# A nanobody against a PcfJ domain-containing protein

The nanobody covers a helix near the C-terminus of the target sequence, the tail that follows it, and a neighboring loop from earlier in the chain. The target is a PcfJ domain-containing protein from Vibrionaceae, possibly just one domain of it.

Target: MHDVWSARQIDIRFEAVNPEKTEVPYPKCLADGYGISQIVDFEDLCAEAKEQLHCIAVYHNRIAAGHYAAFRMEYPERMTIGVSINPKKAYSYEVQQIAGYKNAVPSEETRKVVHEWFDACKSIYLSSKP

Starting nanobody: QVQLVETGGGLVQPGGSLKLSCAASGSKSIPVLMGWYRQAPGKQRELVATMLFGGSTNSEDSVKGRFTISRDNAKNTVYLQMNSLKPEDTAVYYCNAVSLFRGREEYWGQGTQVTVSS

In silico complex, binder last:
């Protein structure tokens, strides 16, 4: 599923809907690197949504439940990255969306860096197995 | 420029315990993977236990239930609690760290000797 975060000027869309467990940090899943770091809690998620003017904050309950994760990219472009997770599998992640300010589309270079980061995370996970 | 320093090795009787420690100094980020390998004389280095930054662990079957790996991410330090030690655990134990900053980087310590003998 490839939901697009809304980039409309209607500000209510970047707020979470009926948020639960807002005082608990999100589960860590993929490593920081390549200018990419995980959005760590509810306050951080809301700040990202407001800074980027998109709807990532509506994902709070999925993130808190371990079905989704959001990441902040600082370079080569300022982006937000959404990753879906199947928590019933040992390693099941998919990059769902990469979007900048008001859902700006990432450059080819940016997409390549995100996938290099994503692949490096998987490579390190696999190397941890006998 | 990351340096790994192991401590806690030594001589211990069978059935004894040791706790190894490895601090990663000079690290620009929390290592993604930290772990312990060991090498007995004349043998290849083998994985003992690893821990991802998020807490997931893996260990060699022969040490499961006896060895426990843990991390203190604030200190960039990994520990190996070794209980019920056996003579076959005698080896040099190496700390390993994998970091992800602008690329994948792997680091090794100089090793610490563990000797299990009566």
């Amino acid at each position: 599923m490839h939901d697009v975060w809304s980039a409309r000027q209607i500000d209510i869309r970047f707020e979470a809907v009926n948020p639960e467990k807002t005082e608990v940090p999100y589960p860590k899943c993929l490593a920081d690197g390549y200018g990419i770091s995980q959005i760590v809690d509810f306050e951080d998620l809301c700040a990202e949504a407001k800074e980027q003017l998109h709807c990532i904050a509506v994902y709070h309950n999925r993130i808190a439940a371990g079905h989704y994760a959001a990441f902040r990219m600082e370079y080569p472009e300022r982006m937000t990255i959404g990753v879906s997770i199947n928590p019933k599998k040992a390693y099941s992640y998919e990059v769902q969306q990469i979007a900048g300010y008001k859902n700006a589309v990432p450059s080819e270079e940016t997409r390549k860096v995100v996938h290099e980061w994503f692949d490096a995370c998987k490579s390190i996970y696999l190397s941890s197995k006998p | 420029q990351v340096q790994l320093v192991e401590t806690g090795g030594g001589l211990v009787q069978p059935g004894g315990s040791l706790k190894l420690s490895c601090a990663a100094s000079g690290s620009k980020s929390i290592p993604v993977l930290m772990g312990w390998y060991r090498q007995a004389p004349g043998k290849q280095r083998e994985l003992v236990a690893t821990m991802l930054f998020g807490g997931s662990t893996n260990s060699e079957d022969s040490v499961k239930g006896r060895f426990t790996i843990s991390r203190d991410n604030a200190k960039n330090t990994v520990y190996l609690q070794m209980n019920s030690l056996k003579p076959e655990d005698t080896a040099v134990y190496y700390c390993n760290a994998v970091s992800l900053f602008r690329g994948r980087e792997e680091y090794w310590g100089q090793g610490t000797q563990v000797t299990v003998s009566s």

All structures and binding effects here are computed rather than measured. Numbering is sequential along each chain, not by an antibody scheme. Each variant is compared with its parent, the best design so far.

## The CDR contacts with helix and loop

The first variant changes phenylalanine 101 to methionine and arginine 104 to glutamine, both in CDR3, and predicted binding is greatly reduced. In the parent, Phe101 forms a backbone hydrogen bond with target Tyr34, while Arg104 grazes the target helix at Ser123, Ile124 and Ser127. The variant cannot be placed reliably, and neither substitution can be blamed alone.

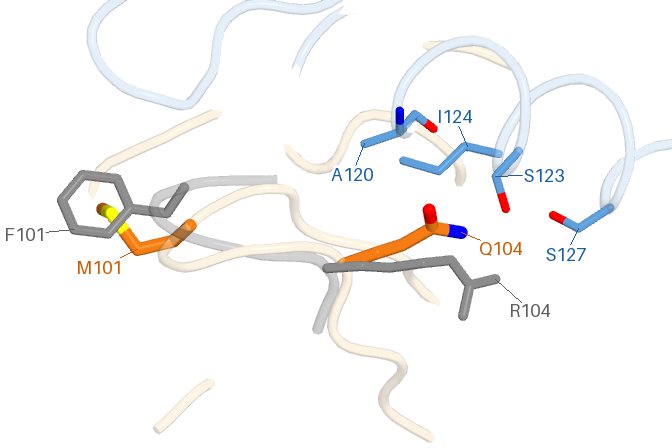
Phenylalanine 101 to methionine and arginine 104 to glutamine on the parent's pose near target Ser123, Ile124 and Ser127, with old side chains gray, new ones orange and target residues blue. In every panel, a dashed line is a polar contact in that particular model; some don't hold up in repeat predictions, and the text doesn't count them.

Glycine 54 to tyrosine in CDR2, with leucine 100 to arginine in CDR3, is far inferior by the score. Gly54 has no steady contact, but Leu100 lies against target Gly33, Tyr34 and Ile124. No convincing complex emerges, perhaps because that largely nonpolar site accommodates a charge poorly, though the tyrosine may also contribute.

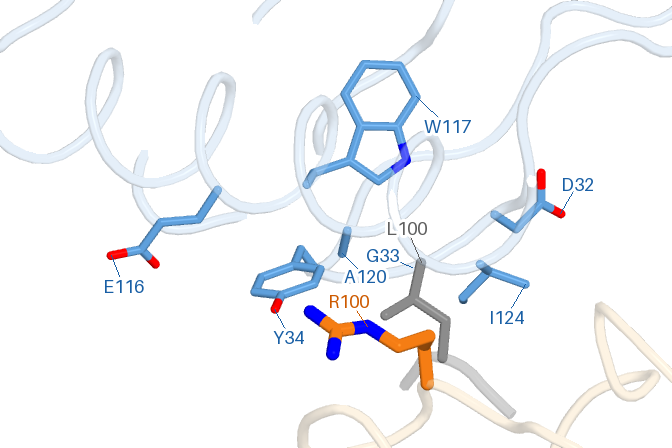
Leucine 100 to arginine, overlaid on the parent's pose near target Gly33, Tyr34 and Ile124.

Valine 32 to aspartate in CDR1, with asparagine 58 to threonine in CDR2, improves predicted binding. The aspartate keeps valine's contact with target Ala31 but loses Ile124, and Thr58, like the asparagine, meets target Pro130. Binder Leu52, Phe53 and Leu100 gain contacts with target Ile124, Cys29 and Ala31, respectively, while Phe101 loses its backbone bond. The credit cannot be divided here, and both substitutions carry forward.

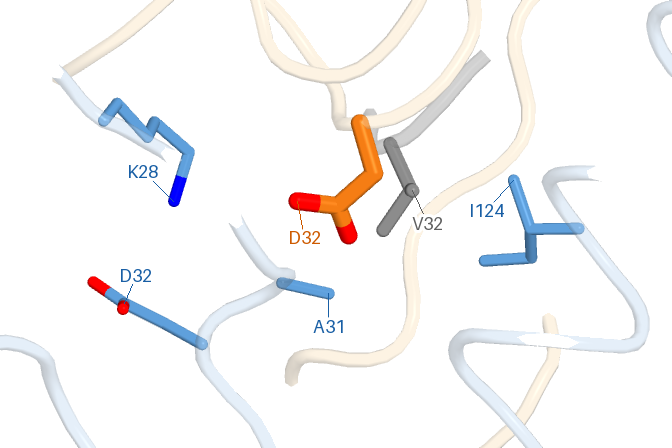
Valine 32 to aspartate beside target Lys28, Ala31, Asp32 and Ile124.

Changing the binder's aspartate 32 to asparagine and phenylalanine 101 to tyrosine gives a variant superior by the score, which becomes the parent. Asn32 touches target Ala31 and Ile124 and hydrogen-bonds to the backbone of target Asp32. Tyr101 rests against that same aspartate, which phenylalanine only brushed, and binder Leu100 trades its Ala31 contact for a backbone bond with target Tyr34. A neutral hydrogen-bond donor plausibly suits this acidic spot better than a carboxylate, although either substitution could supply the gain.

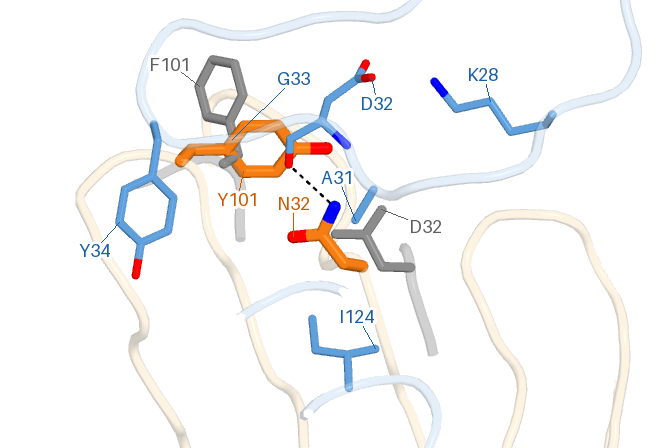
Aspartate 32 to asparagine and phenylalanine 101 to tyrosine beside target Ala31, Asp32 and Tyr34.

## Between target Tyr34 and the helix

With leucine 100 to glutamate and arginine 104 to glutamine, predicted binding is sharply reduced. The parent's Leu100 sits among target Tyr34, Ala120, Cys121 and Ile124, and the backbone of Arg104 bonds to Tyr34. The variant has no dependable placement. Burying a carboxylate is a likely cost, but the glutamine's effect is not separated from it.

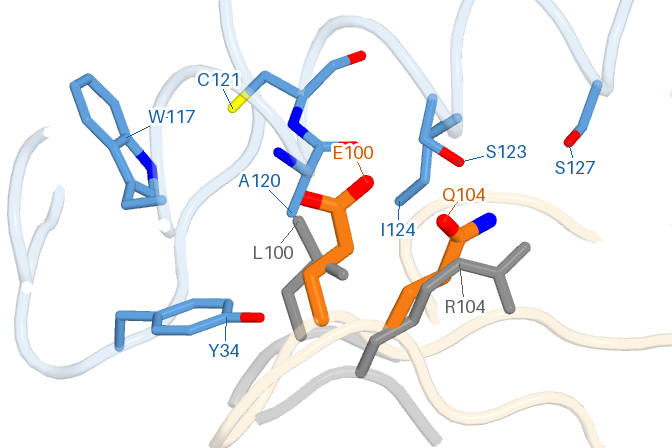
Leucine 100 to glutamate and arginine 104 to glutamine on the parent's pose near target Tyr34, Ala120 and Ile124.

Asparagine 32 to tyrosine, together with phenylalanine 53 to tyrosine in CDR2, is inferior by the score. Tyr32 adds contacts with target Leu30 and Cys121 but gives up asparagine's hydrogen bond. Where Phe53 spans target Lys28 through Ala31, Tyr53 keeps only Lys28, and binder Leu33 and Leu52 lose contacts at the helix end. These losses seem to outweigh what the new ring at position 32 gains.

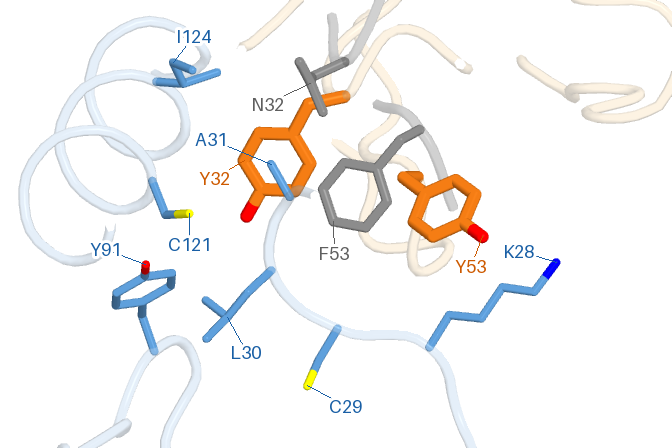
Asparagine 32 and phenylalanine 53, each to tyrosine, near target Lys28, Leu30, Ala31 and Ile124.

Leucine 100 to phenylalanine, alone, greatly reduces predicted binding. Leucine's seat between target Tyr34 and the helix gives way to an uncertain arrangement. Both side chains are hydrophobic, so this site appears to select for size and shape too.

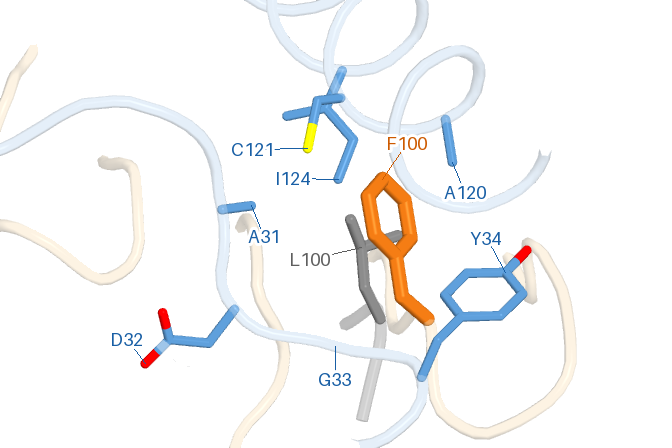
Leucine 100 to phenylalanine among target Tyr34, Ala120, Cys121 and Ile124.

Pairing leucine 52 to glutamate in CDR2 with glycine 103 to proline in CDR3 is far inferior by the score. In the parent, Leu52 leans on target Ser128 and Gly103 skims target Tyr34, but the variant finds no trustworthy fit. A charge against the helix, a constrained CDR3 backbone, or both could be responsible.

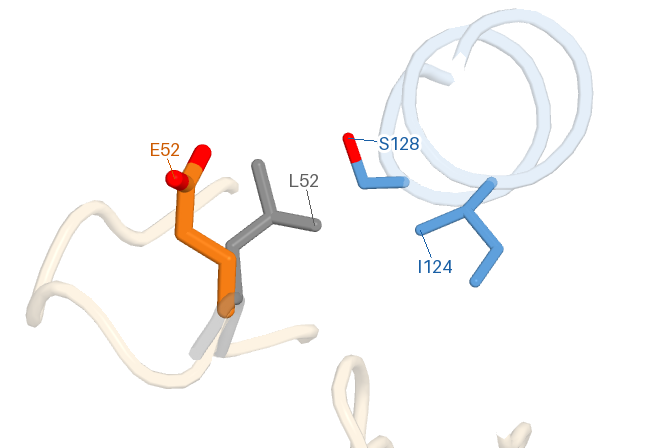
Leucine 52 to glutamate, overlaid on the parent's pose beside target Ile124 and Ser128.

## Along the target loop at Asp32

Tyrosine 101 to asparagine leaves predicted binding essentially unchanged, and the parent stays. The ring's contact with target Asp32 goes, and the backbone bond to target Tyr34 passes from Leu100 to Asn101. Binder Arg102 now reaches target Tyr75 and Arg104 bonds to target Ser127, which may compensate. An aromatic ring seems dispensable here.

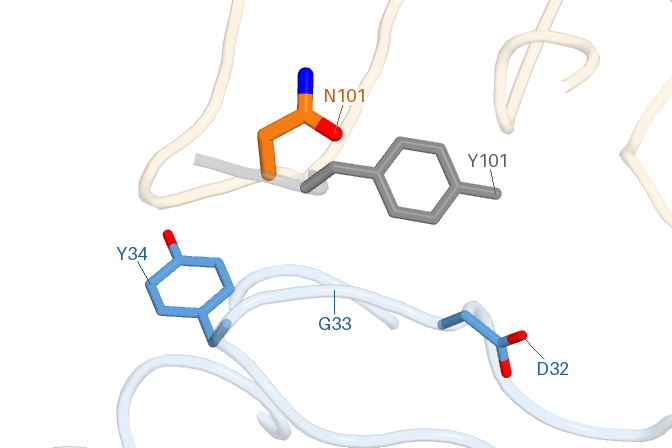
Tyrosine 101 to asparagine beside target Asp32, Gly33 and Tyr34.

With tyrosine 101 to leucine, predicted binding is reduced. Leu101 likewise exchanges the target Asp32 contact for a backbone bond to Tyr34, and both arginines make the same gains, so the contacts do not explain the difference. A polar group may simply suit this position better.

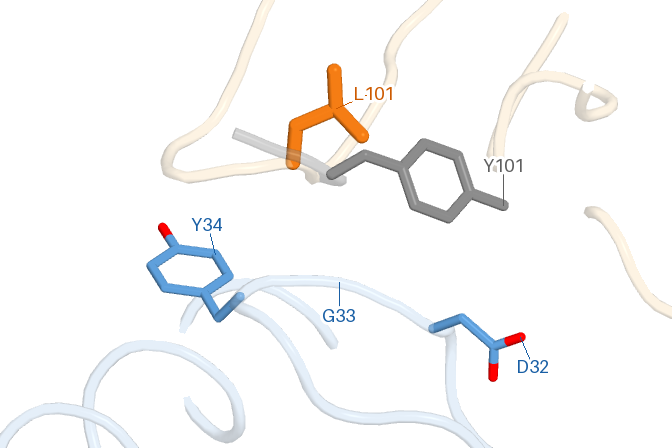
Tyrosine 101 to leucine beside target Asp32, Gly33 and Tyr34.

A variant carrying asparagine 32 to tryptophan and leucine 100 to methionine is far inferior by the score. Both original residues hydrogen-bond to the target loop and touch target Ile124, whereas their replacements cannot be located with confidence. The indole may crowd the loop, or flexible methionine may fill leucine's space poorly.

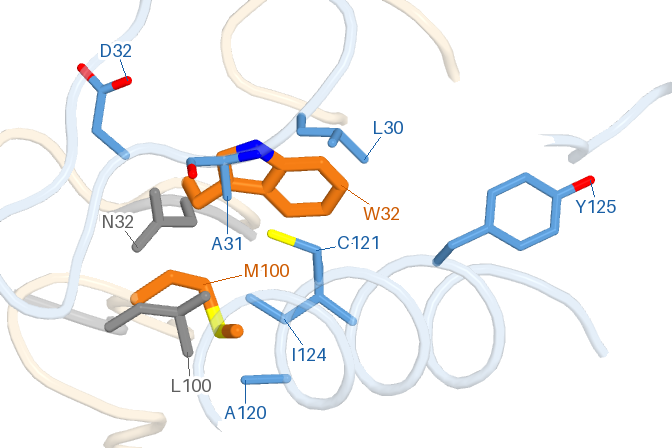
Asparagine 32 to tryptophan and leucine 100 to methionine on the parent's pose near target Ala31, Cys121 and Ile124.

## CDR2 at the helix end and tail

Threonine 58 to asparagine restores the starting residue and improves predicted binding, making a new parent. Thr58 hydrogen-bonds to target Lys129; Asn58 instead lies against Ser128 and bonds to its backbone, keeping the Pro130 contact. Binder Arg104 also gains a bond to target Ser123. The longer amide probably reaches the helix end better. This suggests that the earlier paired gain came from position 32, although the background has since changed.

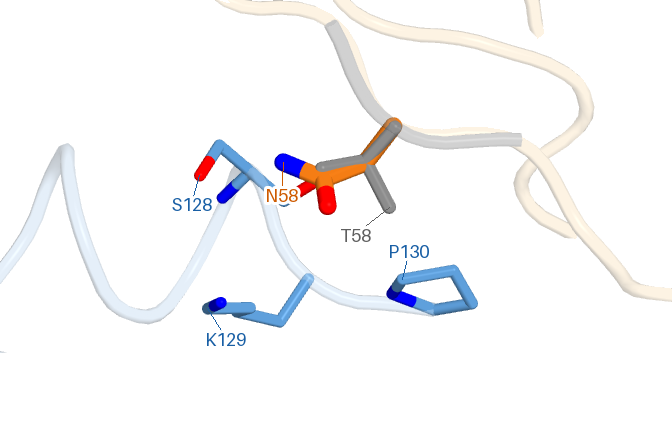
Threonine 58 to asparagine beside target Ser128, Lys129 and Pro130.

Leucine 52 to asparagine with leucine 100 to methionine strongly reduces predicted binding. Both leucines touch target Ile124 in the parent, and without them the complex is poorly defined. Weaker hydrophobic cover of the helix is a reasonable explanation, though neither substitution is tested alone.

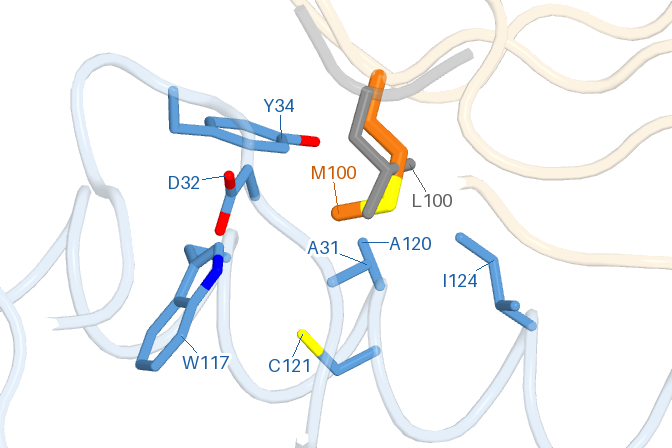
Leucine 100 to methionine among target Tyr34, Ala120, Cys121 and Ile124.

## CDR3 and the interface margins

Glycine 103 to proline, now by itself, is far inferior by the score. The glycine hardly meets target Tyr34, yet replacing it leaves no credible binding mode. Proline probably forbids a backbone conformation that CDR3 needs. It could also account for the earlier loss when paired with Glu52, so the glutamate's own effect remains unknown.

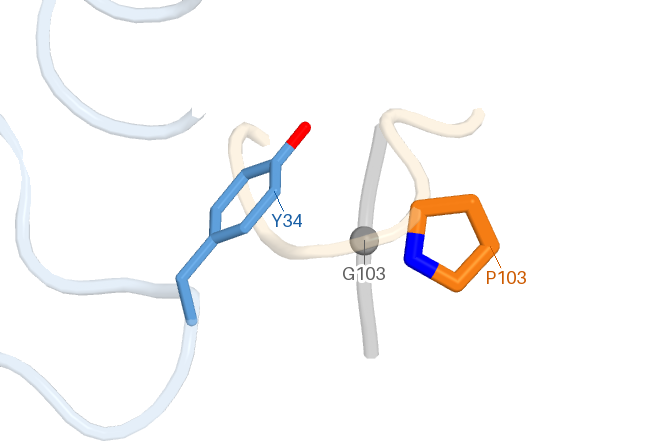
Glycine 103 to proline, overlaid on the parent's pose beside target Tyr34.

When serine 59 to tryptophan in CDR2 accompanies valine 98 to alanine in CDR3, predicted binding is heavily reduced. Ser59 only brushes target Pro130, while Val98 presses on target Ile124. The variant's position is unresolved; alanine may leave a gap over the helix, or tryptophan may crowd the tail.

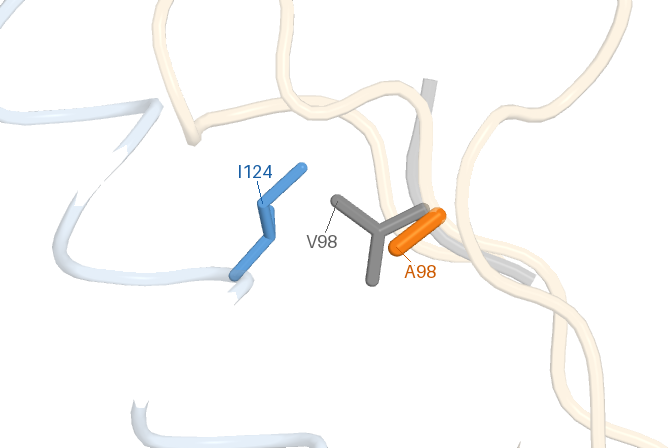
Valine 98 to alanine, overlaid on the parent's pose beside target Ile124.

Asparagine 32 to arginine plus tyrosine 101 to phenylalanine proves far inferior by the score. Both parent residues engage target Asp32, and the variant yields no reliable complex despite offering an opposite charge. Phenylalanine is tolerated in earlier designs, so the long arginine is the likelier cause, though it is not isolated.

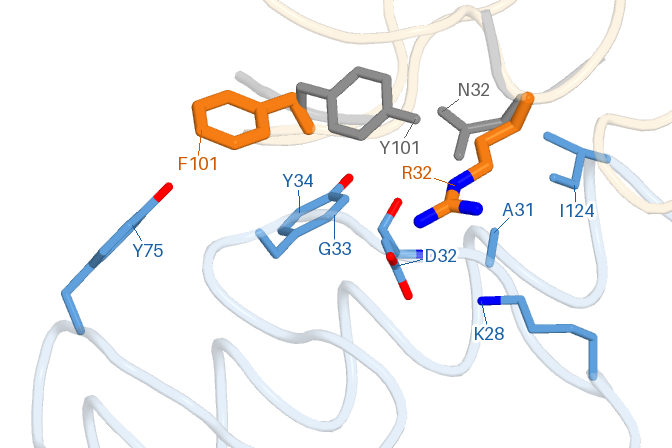
Asparagine 32 to arginine and tyrosine 101 to phenylalanine on the parent's pose near target Ala31, Asp32 and Tyr34.

## The whole interface

The best design is the parent in which Asn58 is restored. It is far superior to the start by the score, has a confidently predicted interface, and differs only by valine 32 to asparagine and phenylalanine 101 to tyrosine.

Final nanobody: QVQLVETGGGLVQPGGSLKLSCAASGSKSIPNLMGWYRQAPGKQRELVATMLFGGSTNSEDSVKGRFTISRDNAKNTVYLQMNSLKPEDTAVYYCNAVSLYRGREEYWGQGTQVTVSS

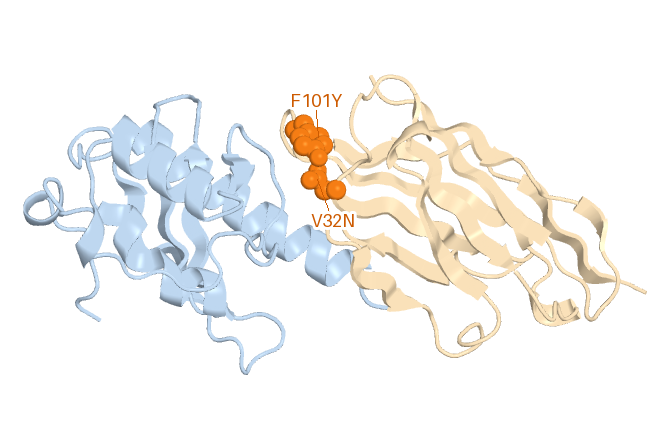
The final complex, with the target pale blue, the binder pale orange, and the substituted Asn32 and Tyr101 side chains as orange spheres.

The predictions favor an aliphatic cluster around target Ile124, made of binder Leu33, Leu52, Val98 and Leu100. The evidence is strongest for Leu100, since every variant that replaces it fares far worse. Hydrogen bonds to the target backbone flank this cluster, from Asn32 to the loop at Asp32, and from Thr50 and Asn58 to the helix end at Ser128. Binder Phe53 covers the target loop, framework Leu47 meets target Pro130, and Arg104 links target Tyr34 and Ser123. At position 101, tyrosine or asparagine is preferred to leucine.

The clearest things to avoid, for predicted binding, are phenylalanine at binder position 100 and proline in place of Gly103. Paired substitutions also argue, less directly, against charge or methionine at 100, bulky residues at 32, polar residues at 52, a smaller side chain at 98 and glutamine at 104.